Interviewer: The target is an anticodon-binding domain-containing protein from Methylobacterium.

Target sequence: MDSGSRRATAALLARLKEGLAAGYDQFVIGPDEMAAAYGVGAQTEILQDLGPGWHVRYDEGDLIVSRNIPKEAAIDQVEQKLTEIVLSLG

Starting antibody Fv, numbered sequentially along each chain: VH: QVQLKESGPGLVAPSQSLSITCTVSGFSLTDNDVHWVRQPPGKGLEWLGVISSFGTVNYNSALMSRLSINRDNSKSQVFLKLNSLQTDDTAIYYCARGNFFLPYELDYWGQGTLVTVSA VL: DIQMTQSPASLSASVGETVTITCRASENIHYNLAWYQHKQGKSPQLLVYNADRLAEGVPSRFSGSGSGTQFSLKINSLQPEDFGSYYCQHATRRRITFGGGTKLEIK

Co-folded model of the target and the binder:
């Protein structure tokens, strides 16, 4: 993945982390965000990044991403992946 | 402080075009989607379309042949144009912000601007 | 397209009563449903998102429930400021569908 895609993925994960902290447990990710972060195959790649405590489904071309694990665990998972990506950029 | 404000023509004749400007403050158009919604007199809310934070536009399918939505990020403005006006296009027109985390939650709305389509 | 059917279309109630408004989706929309309040001469205001979560600043006498195709908005102990119209909403980032609305009037 190039650094532009890695930065877009970091922005997406930061948004999810901020949303989880604010009490949201479901997120909508549109085609433009998916193309910027992951390109083709985005559903599979986001599940790999988030891990087994997440559910992902399509709704008319959007991905709907929901946590199935406690809020604190979800934040930790997202933070860990976000940290990995930020370190790889730098 | 998040604010949206619509500015429109008030009275427009049939067959002409409607142009409304939504001026936003307190957020960037590159962070949030902006939606257009109208309410005809005595009727319910009708969604018209959206311009996403990425600039992608989607329209209500019933109106898409007559609608266009554009924006100017540097001026913090979103534009609605509706062509070939008919009297049943008379409505209060709103712009509304999609929430940053759940973009289809319309968390802030403008005050609305009444547009009357009359001969 | 998904159809959102609200009932009742209008409702009369007294201050202090409890009312329930319902919304039915033509297909499974999981928890992707919001409720808005719209008073005459004012902008619509978000009340509930994700079917049962109160928006910031919304009084706790409001509550949402349901999932799938059947959803309800309940208003306990009606106050004078609660009279107006209510709309349910389903959306994706590409499309929003509102219910037909429920007008809540003072009896």
């Amino acid at each position: 993945m190039d650094s532009g895609s890695r930065r877009a993925t970091a922005a997406l994960l930061a948004r999810l982390k901020e949303g989880l902290a604010a009490g949201y447990d479901q997120f909508v990710i549109g085609p433009d965000e998916m193309a910027a972060a992951y390109g083709v195959g985005a559903q599979t790649e986001i599940l790999q990044d988030l891990g087994p405590g997440w559910h992902v489904r399509y709704d008319e071309g959007d991905l709907i991403v929901s946590r199935n694990i406690p809020k604190e665990a979800a934040i930790d998972q997202v933070e860990q992946k976000l940290t990995e990506i930020v370190l790889s950029l730098g | 402080q998040v604010q949206l404000k619509e500015s429109g023509p008030g009275l427009v004749a049939p067959s002409q075009s409607l142009s409304i400007t939504c001026t936003v403050s307190g957020f960037s158009l590159t962070d949030n989607d902006v939606h257009w919604v109208r309410q005809p007199p005595g009727k319910g809310l009708e969604w018209l379309g959206v311009i996403s934070s990425f600039g992608t536009v989607n329209y209500n399918s019933a109106l898409m042949s007559r609608l266009s939505i554009n924006r100017d990020n540097s001026k913090s403005q979103v534009f609605l144009k509706l062509n070939s006006l008919q009297t049943d296009d008379t409505a209060i027109y709103y712009c509304a912000r999609g929430n940053f985390f759940l973009p289809y939650e319309l968390d802030y709305w403008g005050q609305g601007t009444l547009v009357t389509v009359s001969a | 397209d998904i159809q959102m059917t609200q009932s009742p279309a209008s409702l009369s109630a007294s201050v202090g009563e409890t009312v329930t408004i319902t919304c039915r989706a033509s297909e499974n929309i999981h928890y992707n449903l919001a409720w808005y309040q719209h008073k005459q001469g004012k902008s619509p205001q978000l009340l509930v998102y994700n079917a049962d979560r109160l928006a910031e600043g919304v009084p706790s006498r409001f509550s949402g429930s349901g999932s799938g195709t059947q959803f309800s908005l309940k208003i306990n102990s009606l106050q004078p400021e609660d009279f107006g119209s209510y709309y349910c909403q389903h959306a994706t980032r590409r499309r929003i569908t509102f219910g037909g609305g429920t007008k809540l009037e003072i009896k």

Designer: All structures and effects here come from computed predictions, and none is measured.

Interviewer: Does heavy F54Y sacrifice binding strength?

Designer: No, predicted strength is preserved. In CDR-H2, either ring lies against the target's helical Asp32 and Glu33, and the added hydroxyl finds no partner. We keep phenylalanine.

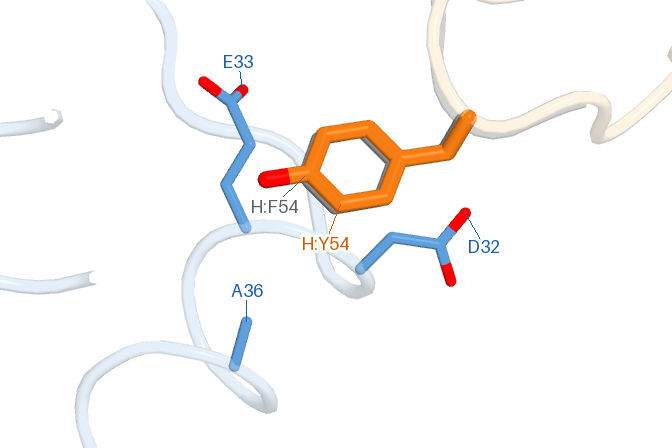
Heavy F54Y near target Asp32, Glu33 and Ala36, with the old side chain gray, the new one orange and the target blue. In every panel, a dashed line is a polar contact in that particular model; the text counts only contacts that most of the models share.

Interviewer: So if I introduce heavy P103M, does binding go down?

Designer: No, it is predicted to hold steady. This CDR-H3 proline only grazes target Val28, while methionine packs against Val28 and Ile64. Heavy Asn99 loses its hydrogen bond to target Tyr24, perhaps offsetting that gain. Proline stays.

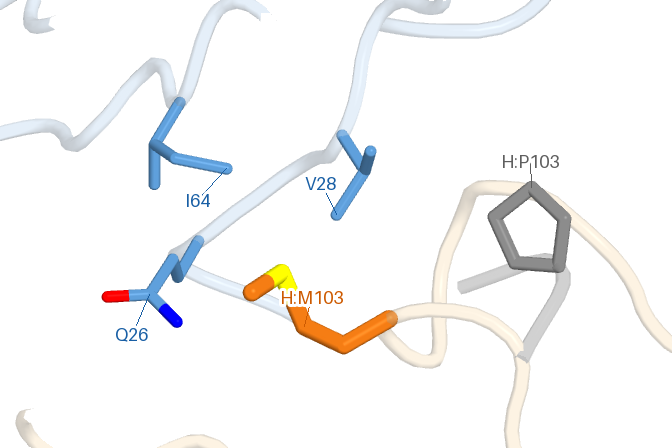
Heavy P103M near target Gln26, Val28 and Ile64, with the old binder overlaid on the new pose.

Interviewer: Say whether light R93F raises binding.

Designer: It doesn't; it lowers predicted binding. Arg93, in CDR-L3, contacts target Val28 and Asp62 and forms a salt bridge with Glu33. The variant has no reliable pose, so I can only infer that a bulky ring suits this acidic area poorly. We drop it.

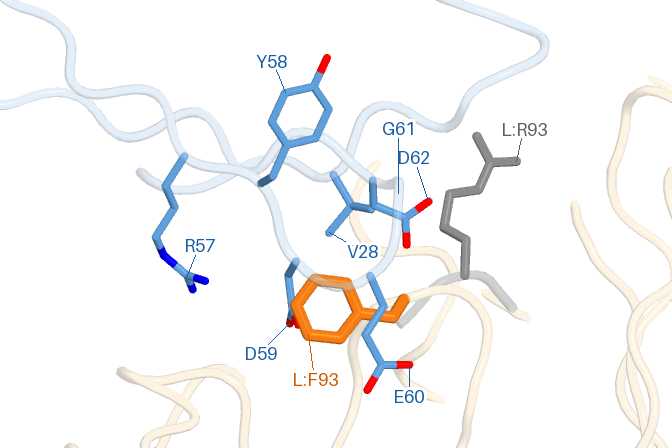
Light R93F near target Val28 and Arg57 through Asp62, with the variant overlaid on the earlier design's pose.

Interviewer: Does light T92N cost any strength?

Designer: No, modelled strength is preserved. Threonine rests against Glu60 in a target loop, and asparagine hydrogen-bonds to it instead. The exchange looks even, so threonine remains.

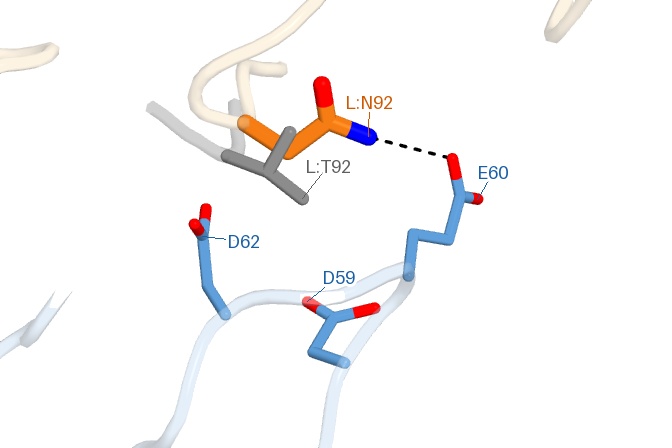
Light T92N near target Asp59, Glu60 and Asp62.

Interviewer: If I introduce heavy F100E, does binding fall?

Designer: No, the prediction holds steady. Like phenylalanine, glutamate packs against the target's helical Arg15, and its backbone hydrogen-bonds there. Heavy Phe101 gains a backbone bond to target Val28, but the new negative charge sits near target Glu18, possibly cancelling any benefit. We leave it out.

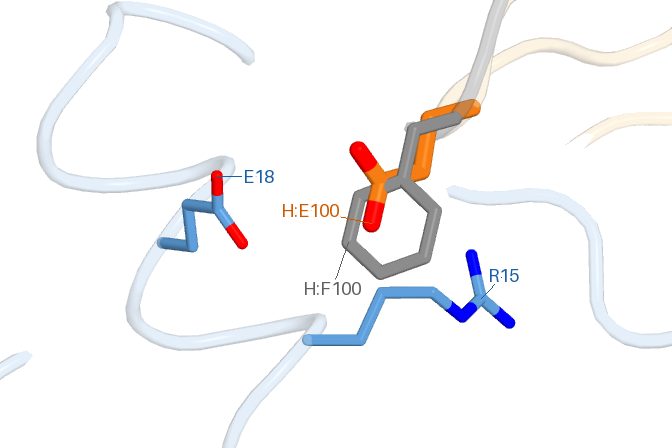
Heavy F100E near target Arg15 and Glu18.

Interviewer: Tell me whether light I96V raises binding.

Designer: It doesn't; computed binding is flat. Neither side chain makes lasting contact with the target from this CDR-L3 position. Heavy Thr56 loses its bond to target Asp32, and heavy Phe101 its contact with Glu18, without evident cost. Isoleucine stays.

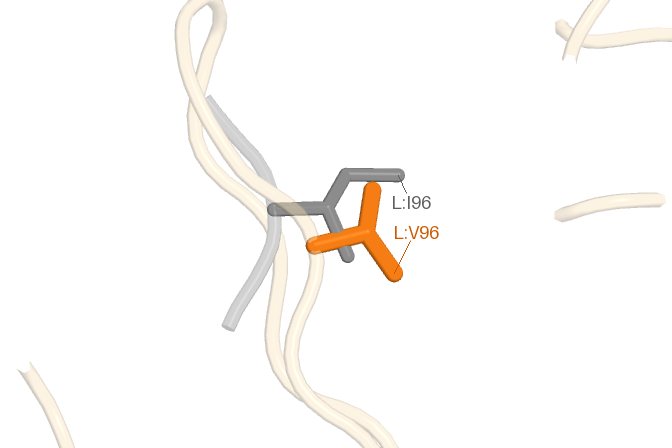
Light I96V, with no target residue close enough to draw.

Interviewer: Does light Y31N sacrifice strength?

Designer: No, predicted strength improves greatly. The CDR-L1 tyrosine has no stable target contact, whereas asparagine hydrogen-bonds to Gln26 on a target strand. A compact amide may fit better here, though that bond alone may not explain so large a gain. This becomes the working design.

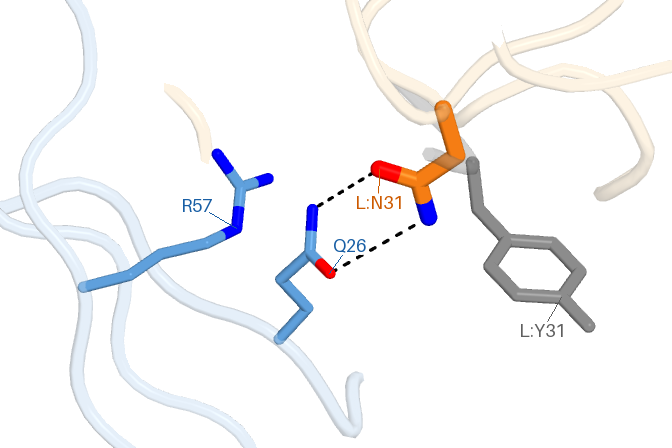
Light Y31N near target Gln26 and Arg57.

Interviewer: So if I add heavy F100K, does binding go down?

Designer: No, it goes up in the prediction. Lysine retains the backbone bond to target Arg15 that phenylalanine makes in the working design, and trades packing there for a salt bridge with Glu18. Since glutamate brings no gain, positive charge plausibly helps. Neighboring heavy Phe101 also switches its backbone bond from target Arg15 to Val28. We carry this edit forward.

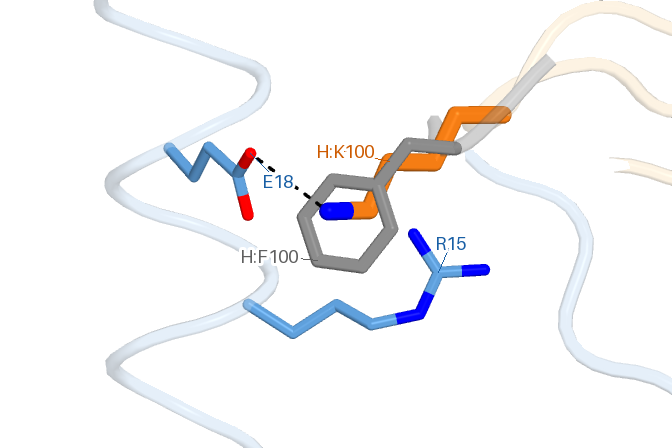
Heavy F100K near target Arg15 and Glu18.

Interviewer: Say whether heavy T56S raises binding.

Designer: It doesn't; predicted binding is flat. Both residues touch and hydrogen-bond to target Asp32 from CDR-H2, suggesting the methyl group is dispensable. We keep threonine.

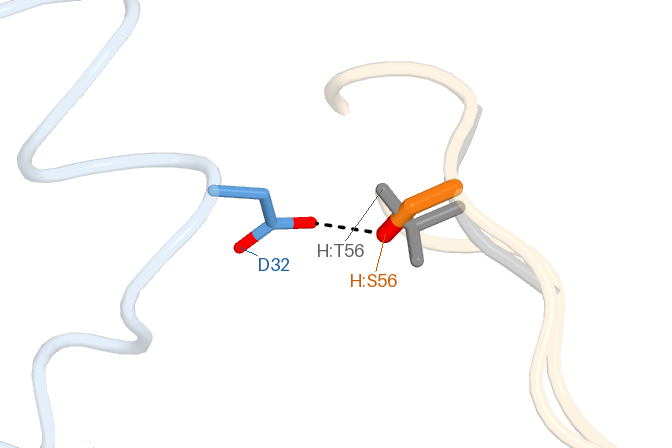
Heavy T56S near target Asp32.

Interviewer: Does heavy F101L give up binding strength?

Designer: Yes, predicted strength falls sharply. This CDR-H3 phenylalanine nestles among target Glu18, Gly19, Tyr24 and Phe27, with its backbone bonded to that of Val28. With leucine, the pose is uncertain. Hydrophobicity alone seems insufficient, and the broad, flat ring probably anchors the loop. Phenylalanine stays.

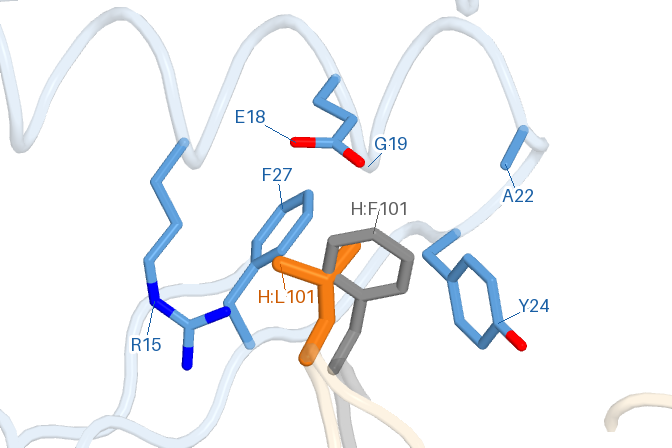
Heavy F101L near target Arg15, Glu18, Gly19, Ala22, Tyr24 and Phe27.

Interviewer: If I introduce light Y49K, does binding drop?

Designer: Yes, it is predicted to drop steeply. This framework tyrosine packs against Tyr24 in a target loop, which lysine hardly reaches. Other contacts vanish too, including light Asn31's bond to target Gln26. A flexible, charged chain seems a poor substitute for ring against ring, so we keep tyrosine.

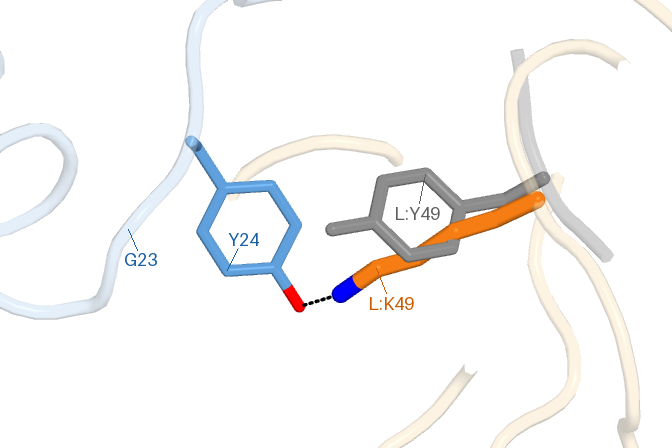
Light Y49K near target Gly23 and Tyr24.

Interviewer: Tell me whether heavy P103I raises binding.

Designer: It doesn't; it lowers modelled binding. Both residues pack on target Val28, but light Arg93 loses its current salt bridges to target Asp59 and Glu60, while gaining a backbone bond to Asp62. Methionine is tolerated in the starting design, so branching near the backbone may be the trouble. Proline remains.

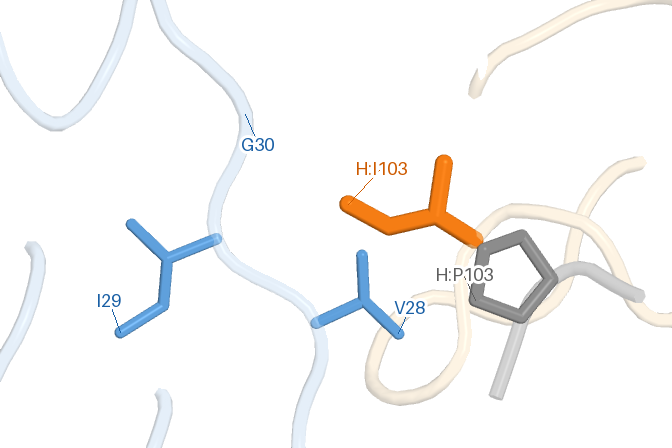
Heavy P103I near target Val28, Ile29 and Gly30.

Interviewer: Does light R93G sacrifice binding strength?

Designer: No, predicted strength improves. Arginine's salt bridges to target Asp59 and Glu60 give way to a backbone hydrogen bond from glycine to Asp59. Heavy Lys100, heavy Tyr104 and light Thr92 gain packing on target Arg15, Val28 and Glu60 respectively, although light Asn31 loses its bond to Gln26. Given phenylalanine's result, I infer that room or flexibility matters more here than charge. Glycine joins the working design.

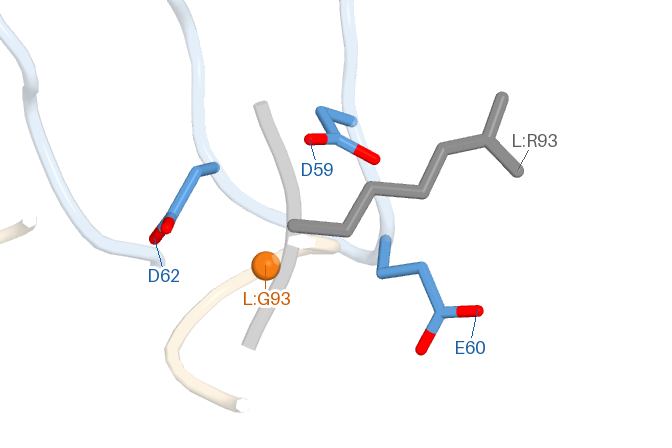
Light R93G near target Asp59, Glu60 and Asp62.

Interviewer: So with heavy L102V, does binding go down?

Designer: Yes, it drops in the prediction. The CDR-H3 leucine spans target Tyr24 and Gln26, while the shorter valine reaches only Tyr24. Light Asn31 regains its bond to Gln26, but light Gly93 and Arg95 lose their links to target Asp59 and Glu60. Reach seems to matter, so leucine stays.

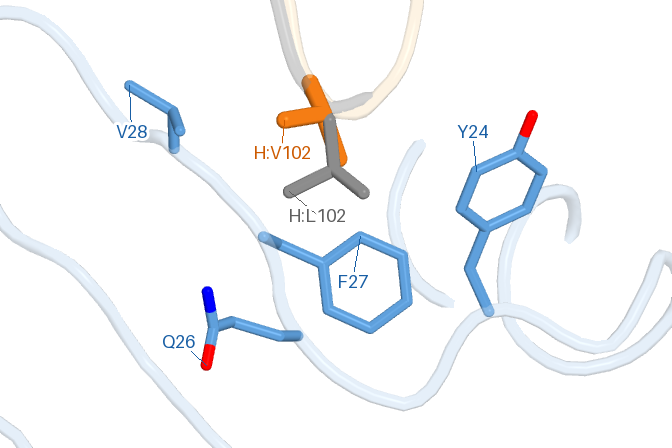
Heavy L102V near target Tyr24, Gln26, Phe27 and Val28.

Interviewer: Say whether light N50S raises binding.

Designer: It doesn't; computed binding is flat. This CDR-L2 asparagine only brushes target Asp25 and Gln26, and serine brushes just Gln26, so little appears to be at stake. We keep asparagine.

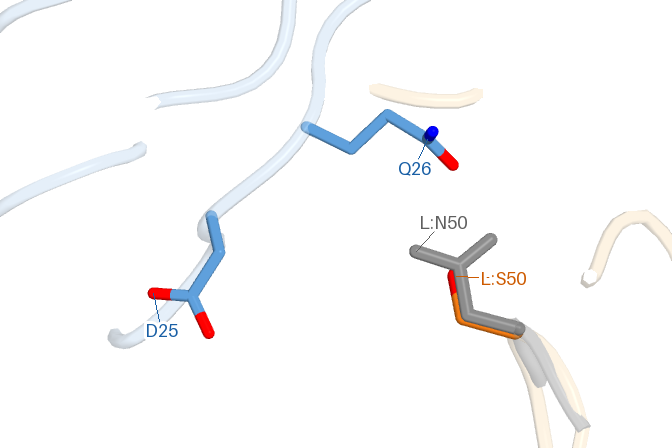
Light N50S near target Asp25 and Gln26.

Interviewer: Does heavy F54W cost strength?

Designer: No, predicted strength is preserved. Tryptophan keeps the packing on target Asp32 and Glu33 and extends to Ala36, without a clear benefit. All three aromatic residues seem acceptable, and phenylalanine remains.

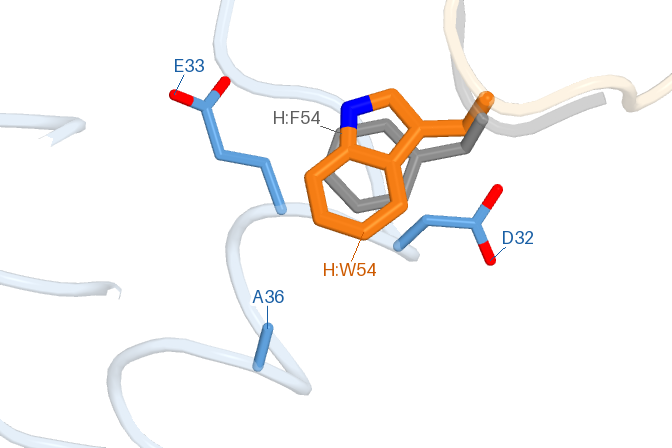
Heavy F54W near target Asp32, Glu33 and Ala36.

Interviewer: If I introduce heavy L102A, does binding go down?

Designer: Yes, predicted binding drops. Like valine, alanine touches target Tyr24 but misses Gln26, and heavy Phe101 loses its backbone bond to target Val28. Hydrogen bonds appear elsewhere, to target Asp59 and Gln26, but apparently cannot replace leucine's packing. We keep leucine.

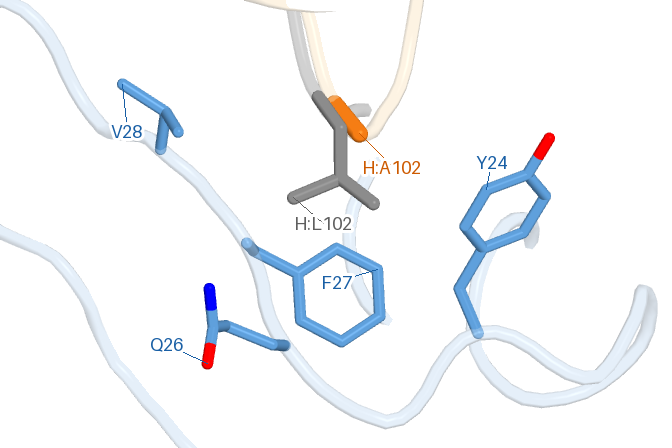
Heavy L102A near target Tyr24, Gln26, Phe27 and Val28.

Interviewer: Which design comes out best overall?

Designer: The one carrying heavy F100K and light Y31N/R93G. It is predicted to bind far better than the starting antibody, with a confidently modelled interface.

Its sequence is: VH: QVQLKESGPGLVAPSQSLSITCTVSGFSLTDNDVHWVRQPPGKGLEWLGVISSFGTVNYNSALMSRLSINRDNSKSQVFLKLNSLQTDDTAIYYCARGNKFLPYELDYWGQGTLVTVSA VL: DIQMTQSPASLSASVGETVTITCRASENIHNNLAWYQHKQGKSPQLLVYNADRLAEGVPSRFSGSGSGTQFSLKINSLQPEDFGSYYCQHATGRRITFGGGTKLEIK

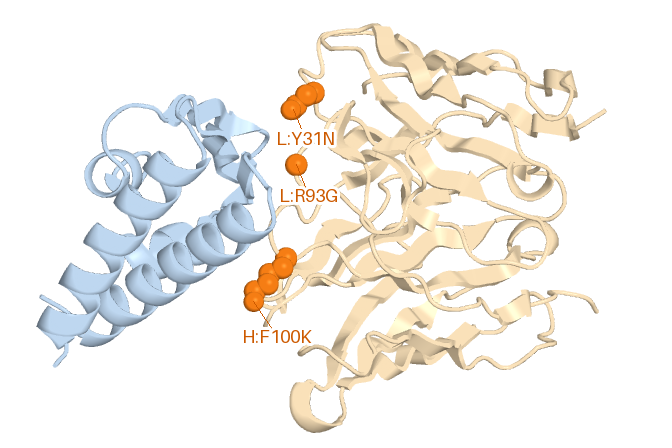
The final complex, with the target pale blue, the binder pale orange and the side chains that differ from the start as orange spheres.

Interviewer: What does this target want from a binder?

Designer: The predictions favor close packing around target Tyr24 and the strand beside it. That means aromatic rings at heavy 101 and light 49, leucine's reach at heavy 102, and proline at heavy 103 against target Val28. They also favor lysine at heavy 100, facing target Glu18, and asparagine over tyrosine at light 31, even though its bond to target Gln26 is absent from the final model.

At the target's acidic Asp59, Glu60 and Asp62, they favor glycine at light 93, with light Arg94 and Arg95 supplying the salt bridges. Heavy 54 accepts any of the three rings, and heavy 56 either small hydroxyl residue.

They argue against leucine at heavy 101, lysine at light 49, shorter side chains at heavy 102, isoleucine at heavy 103 and phenylalanine at light 93. An added contact is not enough if the packing around it suffers.